# Tuning a minibinder against lactoylglutathione lyase

The target is lactoylglutathione lyase from Paenibacillus, or possibly one domain of it.

Target sequence: MPNITVISINVADMTIAIDFYCNKLGFEISTQYDDSLVSLKHEPIPIVLCQVELSTQVQYPRESQVVIGLQVEDLVTSIKQYKQLGIEVLYDETRECPPGIYSAIADPFGNVIELLEYR

The starting minibinder has 69 residues: GKKKITVFVIDEPEFENAPEEYKDKIEEAIKKLKNSKYAVKYLDDGKVKIAVFRRNSGTIRAYLVYEDQ

Computed backbone of the complex, before any changes:
């Protein structure tokens, strides 16, 4: 049975991506392989930023897509903090889901990340 | 010694807040985004990278990226 071993996030500009994922979200760079390929420290599997030409045109949540979820300790606080940082928040109010409550943010390129606070 | 990167963000409709020397280039980049939902356009004048993106909300955000090398 195969295992998930890496999450690759396609980004349209590496400098802007590093600002978002590292300076704003708090990830740390593990390895910069070249100008278009950077790995972020993450357990249990690494996250890789891969530069491509264009941002996504996929509509969240209406169009089919893969969405990663990030666990947060306090969702309401996280939403406030991300708004202060200029991050696009897609649900200003928390939403119910089976494990707890969630919201969503978008990176500069249209990649959507769900934020989950477990009950 | 570490490479310094400074990122300025300007959101629609506040593009008149951009530095005067870049307003025309931002306007040009926005016109190139016309009809694109999520597209990136680069304008590089040798000192700053100018990139514009259409956000999930449908509004445009401009980035001015200063990279000292």
């Amino acid at each position: 049975m195969p295992n998930i071993t890496v999450i690759s996030i396609n980004v349209a500009d590496m400098t802007i991506a590093i600002d978002f994922y590292c300076n704003k979200l708090g990830f740390e760079i593990s390895t910069q392989y070249d100008d278009s390929l950077v790995s972020l420290k993450h357990e249990p599997i690494p996250i890789v930023l891969c530069q491509v030409e264009l941002s996504t045109q996929v509509q969240y949540p209406r169009e089919s897509q893969v969405v990663i979820g990030l666990q947060v300790e306090d969702l309401v606080t996280s939403i406030k903090q991300y708004k202060q940082l200029g991050i696009e928040v897609l649900y200003d109010e928390t939403r119910e889901c089976p494990p707890g409550i969630y919201s969503a943010i978008a990176d500069p390129f249209g990649n959507v990340i769900e934020l989950l606070e477990y009950r | 010694g570490k490479k310094k990167i400074t990122v300025f963000v300007i959101d629609e409709p506040e593009f008149e807040n951009a530095p005067e020397e870049y307003k025309d280039k931002i306007e040009e980049a926005i016109k190139k985004l016309k009809n694109s939902k999520y597209a990136v356009k680069y304008l590089d004048d040798g000192k700053v990278k100018i990139a514009v993106f259409r956000r999930n909300s449908g509004t445009i955000r401009a980035y001015l990226v200063y990279e000292d090398q």

The site on the target includes a helix bearing T15, I16 and D19, the neighbouring A12 and D13, a stretch from Q51 to Y60, and a patch formed by G86, E88, L90 and residues between A106 and V112. All structures and outcomes here come from computation, and none from experiment. Each trial mutates the best design so far, called the parent, and a mutation carries forward only when its variant becomes the new parent.

## The binder's strands and the loop at 56

Trial 1. What does Y42->L/N56->E do to the starting design?

Result: The modelled interaction gets much weaker. In the parent, the binder's Y42 has no lasting contact with the target, while its N56 makes a backbone hydrogen bond to target E88 and rests against L90. The variant cannot be placed reliably. A negative charge beside E88 is a plausible cause, though the two mutations are not separated.

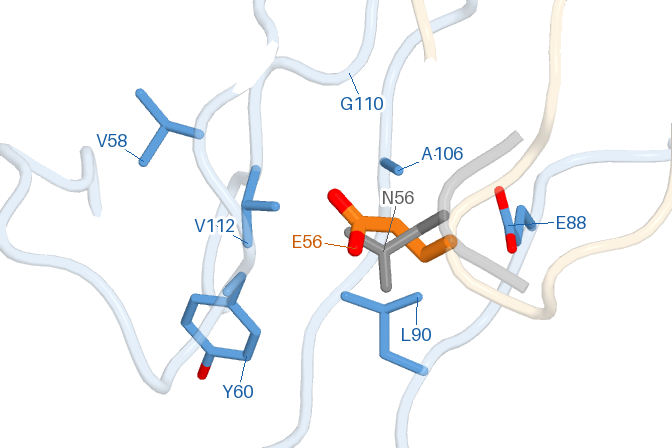
N56->E near target E88 and L90, with the old side chain gray, the new one orange and target residues blue. Dashes in these pictures mark polar contacts in a single prediction; the text follows the consensus of the predictions, so the two can differ.

Trial 2. How does V7->I, on the binder's first strand, fare?

Result: It scores above the parent and replaces it. Both side chains lie against target D19, and elsewhere binder K49 stops packing against target D13. Isoleucine keeps the branching that suits a strand and may fill the space better, but the contacts show no clear reason for the gain.

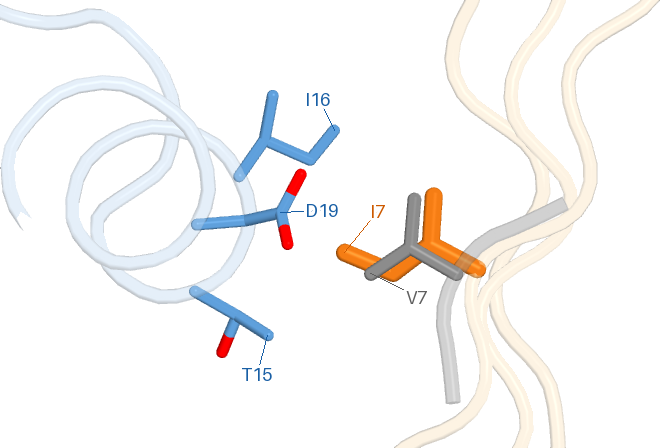
V7->I beside target T15, I16 and D19.

Trial 3. What follows from I7->S/Y63->V?

Result: The variant scores far below the parent. Binder I7 meets target D19 in the parent, and binder Y63 covers target I16 and P108. With both side chains shortened, no dependable pose emerges. Lost packing surface at either position could be responsible.

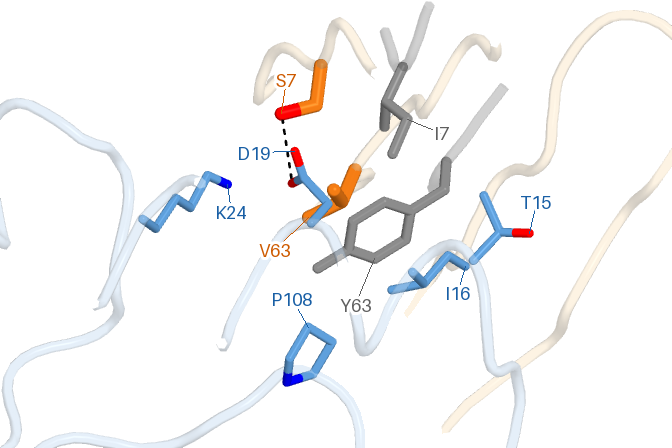
I7->S/Y63->V with target T15, I16, D19 and P108.

## The loop at 37 to 39 and the segment from 53 to 61

Trial 4. What is the effect of Y38->W/R61->Y?

Result: The modelled interaction becomes far weaker. The parent's Y38 touches target L54, and its R61 hydrogen-bonds to the backbone of target G86. The variant's placement is uncertain. Tyrosine may fail to reproduce arginine's bond, or tryptophan may fit the loop poorly.

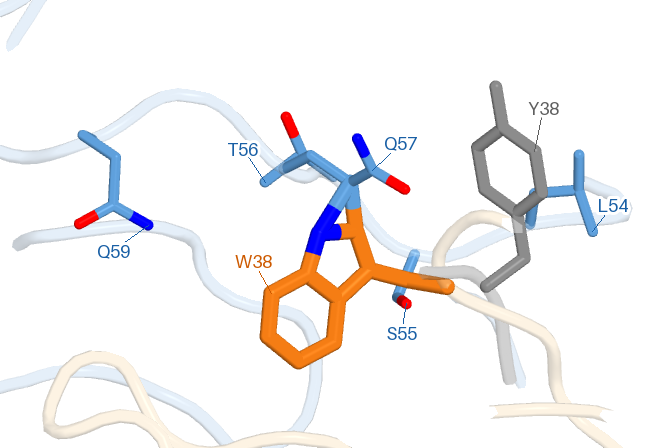
Y38->W alongside target L54, S55 and Q57.

Trial 5. Where does K37->N/F53->Y land?

Result: It scores far below the parent. Beforehand, binder K37 leans on target Q57, and binder F53 sits against target A12, S55 and F109. Afterwards there is no trustworthy pose, so contacts cannot explain the drop or assign it to either mutation.

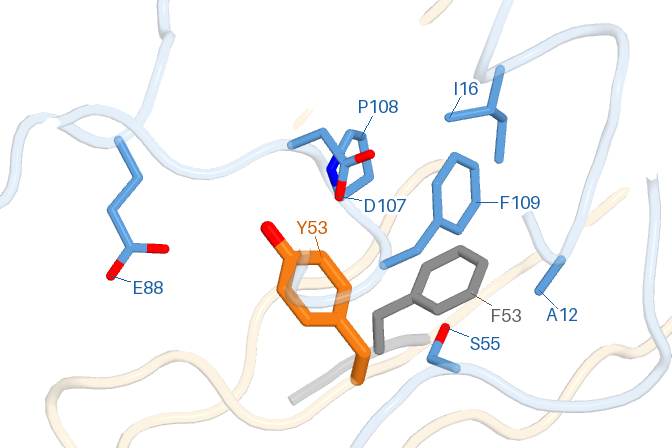
F53->Y among target A12, S55 and F109.

Trial 6. What happens with A39->P/N56->Q?

Result: The modelled interaction gets stronger, and both mutations enter the parent. Binder Q56 keeps the backbone bond to target E88 and the contact with L90. It adds hydrogen bonds to the target backbone at V58, Y60 and G110, along with packing against A106 and V112. Binder S57 also gains a hydrogen bond to E88.

Proline at 39 loses alanine's backbone bond to target S55 and only grazes that residue. Glutamine's extra reach looks like the main benefit, although proline could help by stiffening its loop.

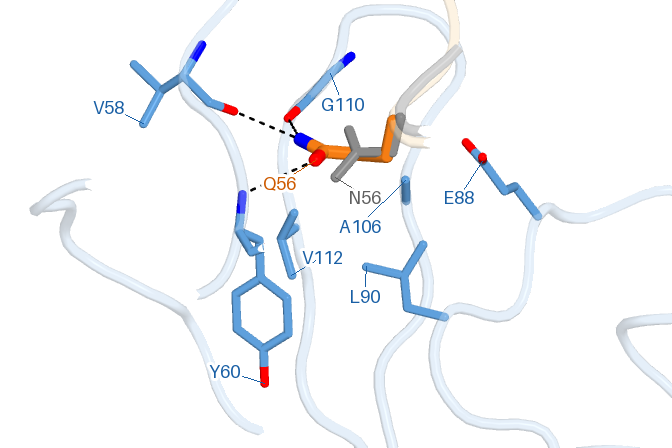
N56->Q surrounded by target V58, Y60, E88, L90 and G110.

Trial 7. How does the design respond to Y38->S/R55->E?

Result: Its modelled interaction weakens sharply. The small serine gives up the contact with target Q57 and just brushes L54. Binder E55 still lies against target E88, as arginine does, but now brings two negative charges together. Repulsion and lost loop packing may both count, despite a new contact between binder F53 and target I16.

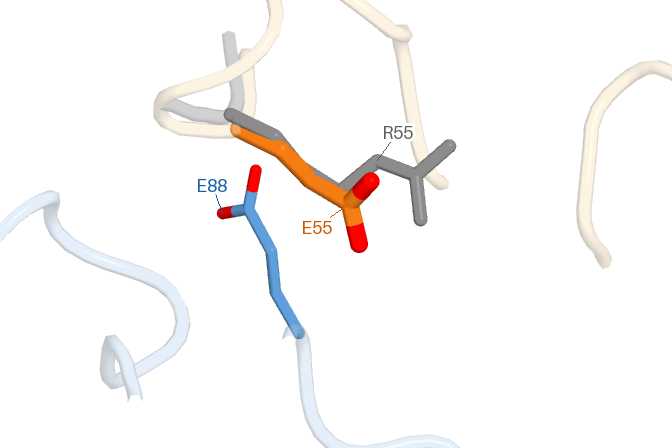
R55->E next to target E88.

Trial 8. What comes of Y38->Q/F53->Y?

Result: The variant scores about level with the parent, which stays. Binder Q38 loses the contact with target Q57 and finds no steady replacement, while binder Y53 meets target A12, S55 and F109 just as phenylalanine does. This suggests that the ring at 38 is dispensable and that this parent has room for a hydroxyl at 53.

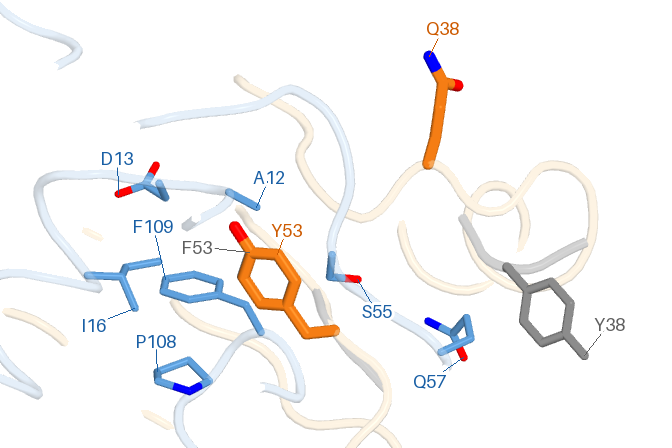
Y38->Q/F53->Y with target A12, S55, Q57 and F109.

## Strand 3 and the two contact loops

Trial 9. What does K49->F/R55->Q change?

Result: The modelled interaction gets weaker. Binder K49 forms a salt bridge with target D13, which phenylalanine can only press against. Binder Q55 still touches target E88 but lacks arginine's charge. Each mutation removes a positive charge beside an acidic residue, a likely cost that cannot be apportioned between them.

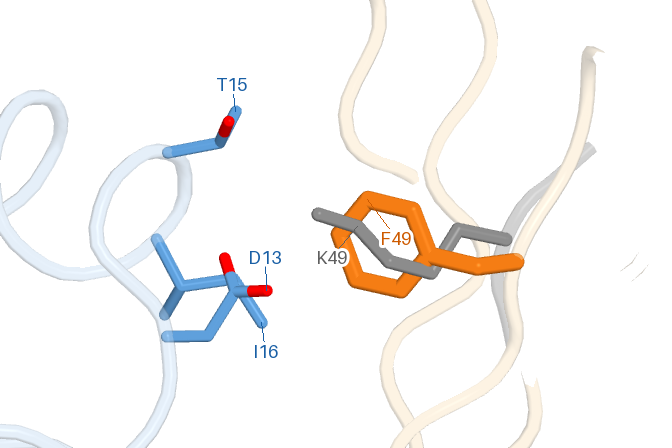
K49->F near target D13, T15 and I16.

Trial 10. How does F53->Y/Q56->V compare with the parent?

Result: It scores below the parent. Binder V56 retains the backbone bond to target E88 and nestles against L90, A106 and G110, but its side chain cannot make glutamine's hydrogen bonds. Binder Y53 keeps target A12 and F109 and loses S55. Since tyrosine is tolerated in trial 8, the missing hydrogen bonds are the likelier cause.

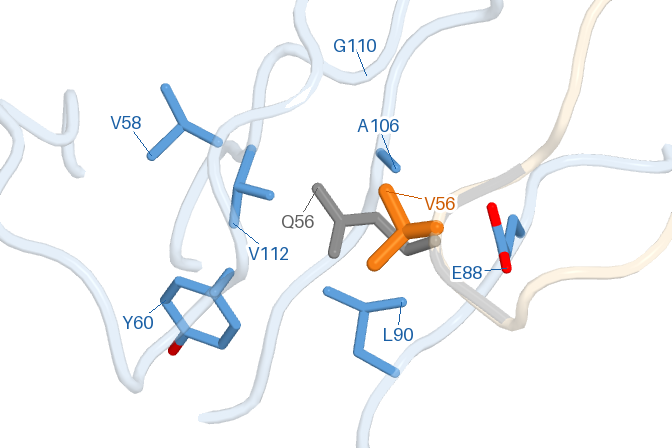
Q56->V amid target V58, Y60, L90, A106 and G110.

Trial 11. What about the adjacent pair K37->N/Y38->K?

Result: The modelled interaction strengthens, making this variant the parent. Binder K37 has no steady partner by this point, whereas N37 forms both backbone and side-chain hydrogen bonds with target Q57. Position 38 trades target Q57 for L54.

Farther off, binder I7 gains target I16 as binder V65 loses it, and binder K41 and V48 settle against target D13. The benefit may come from the new bonds, this wider adjustment or both.

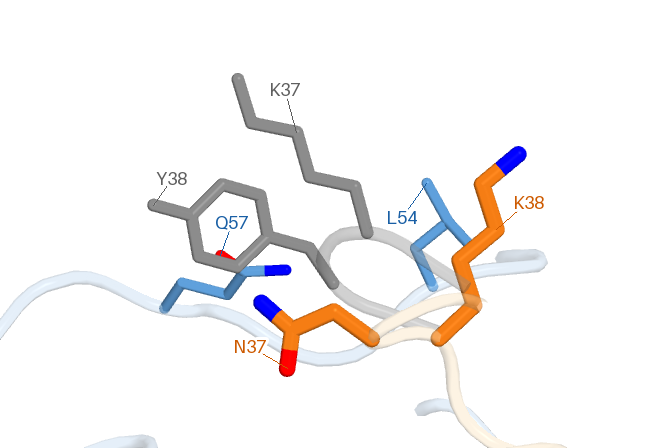
K37->N/Y38->K by target L54 and Q57, with the old binder laid onto the new pose.

Trial 12. What does Q56->D do by itself?

Result: The score falls far below the parent's. Binder Q56 bonds to the target backbone at V58, Y60 and G110, and with aspartate there the complex has no reliable arrangement. Aspartate is shorter, lacks an amide to donate hydrogen bonds and brings negative charge near target E88. Together with trial 1, this suggests that acids suit the pocket poorly.

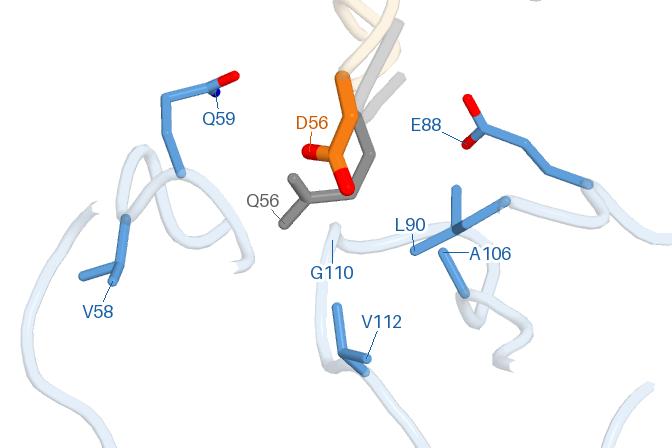
Q56->D near target V58, E88 and G110, with the variant laid onto the earlier design's pose.

## Position 53 and the face toward the target helix

Trial 13. How does F53->Y behave alone?

Result: The modelled interaction is essentially unchanged, and the parent keeps F53. Tyrosine holds the contacts with target A12 and F109 and adds S55. The shared aromatic ring seems to be what counts. Both mutations of trial 5 have now been tolerated in other settings, so that drop may depend on their pairing or on the earlier parent.

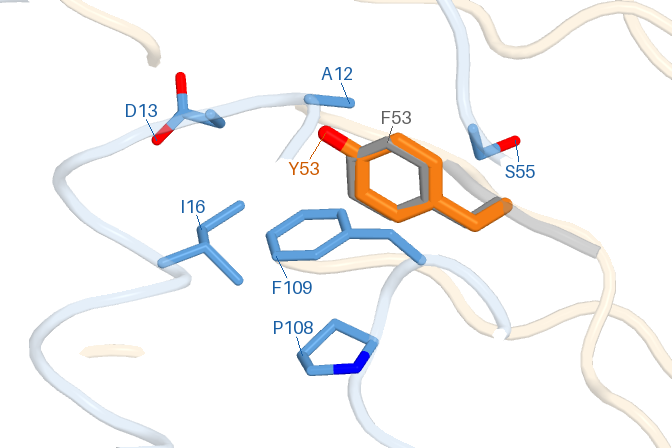
F53->Y against target A12, S55 and F109.

Trial 14. And how does F53->N behave?

Result: It scores far below the parent. Asparagine hydrogen-bonds to the backbone of target P108 but gives up the packing against A12 and F109. Other contacts shift too, with the salt bridge to target D13 passing from binder K41 to K49. A polar bond apparently cannot replace the ring's broad nonpolar surface.

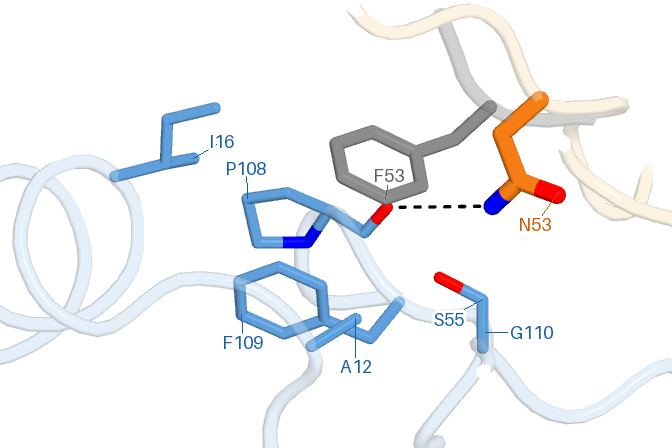
F53->N with target A12, P108 and F109.

Trial 15. What is the outcome of I7->V/A51->L?

Result: The modelled interaction gets much weaker. Binder V7 keeps target D19 but loses I16. Binder L51 presses against target I16 and F109, where alanine only skims I16. Meanwhile, binder K38 and P39 leave target L54, and binder K41 stops packing against D13. Leucine may wedge the binder out of position, but reversing trial 2 probably costs something as well.

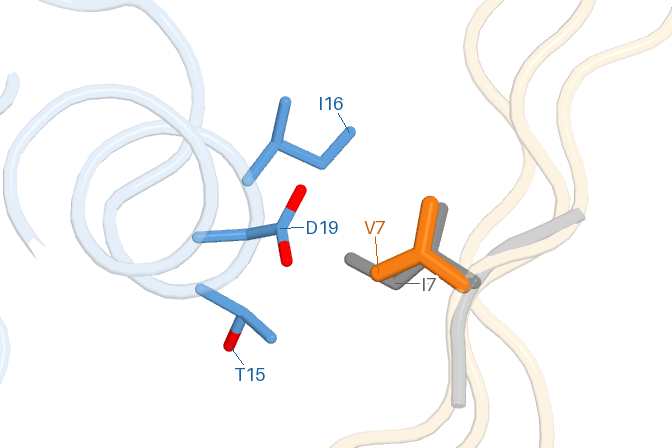
I7->V facing target T15, I16 and D19.

Trial 16. Where does I5->Q/P39->L leave the design?

Result: This variant scores below the parent. Binder Q5 stays against target T15 and adds a hydrogen bond to it. Binder L39, however, loses proline's contact with target L54, and binder N37 loses its backbone bond to target Q57. A looser loop is one possible reading, though the change at 5 may also contribute.

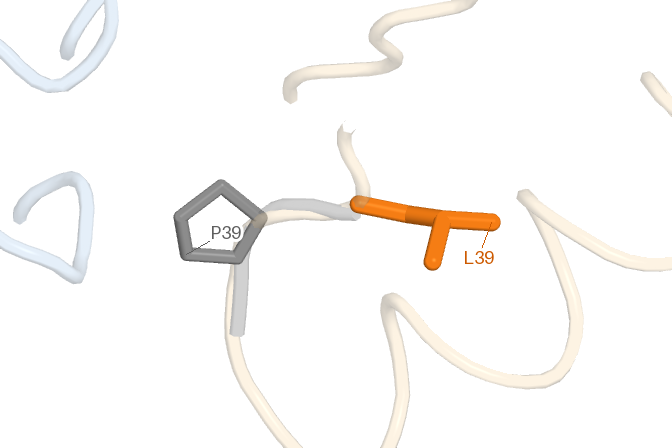
P39->L, with the old binder laid onto the new pose and no target residue near enough to draw.

## The whole interface

The best design comes from trial 11 and carries V7->I/K37->N/Y38->K/A39->P/N56->Q. It scores far above the starting design, and its interface is predicted with confidence.

Its sequence: GKKKITIFVIDEPEFENAPEEYKDKIEEAIKKLKNSNKPVKYLDDGKVKIAVFRRQSGTIRAYLVYEDQ

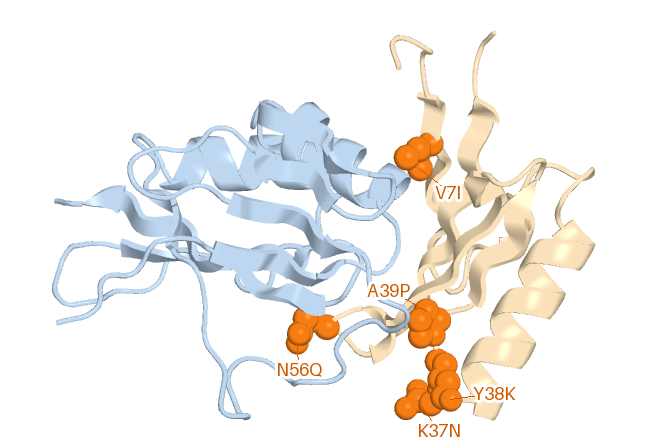
The final complex, with the target pale blue, the binder pale orange and side chains that differ from the start as orange spheres.

Against this target, the predictions favor glutamine at binder position 56, reaching the target backbone at V58, Y60 and G110. They also favor phenylalanine or tyrosine at 53 against target A12 and F109, and isoleucine at 7 against target I16 and D19. The preferred loop has N37, K38 and P39 along target Q57 and L54, although none of these is tested alone.

Supporting contacts come from the binder's nonpolar I5 on target T15, aromatic Y63 on target I16 and P108, and R61 bonding to target G86. Positive side chains appear to suit the acidic spots, with binder K41 or K49 near target D13 and binder R55 near target E88.

The predictions most clearly disfavor aspartate at 56 and asparagine at 53. Paired mutations also argue, less directly, against glutamate at 55 or 56, valine at 56, smaller side chains at 7 or 63, and added bulk at 51.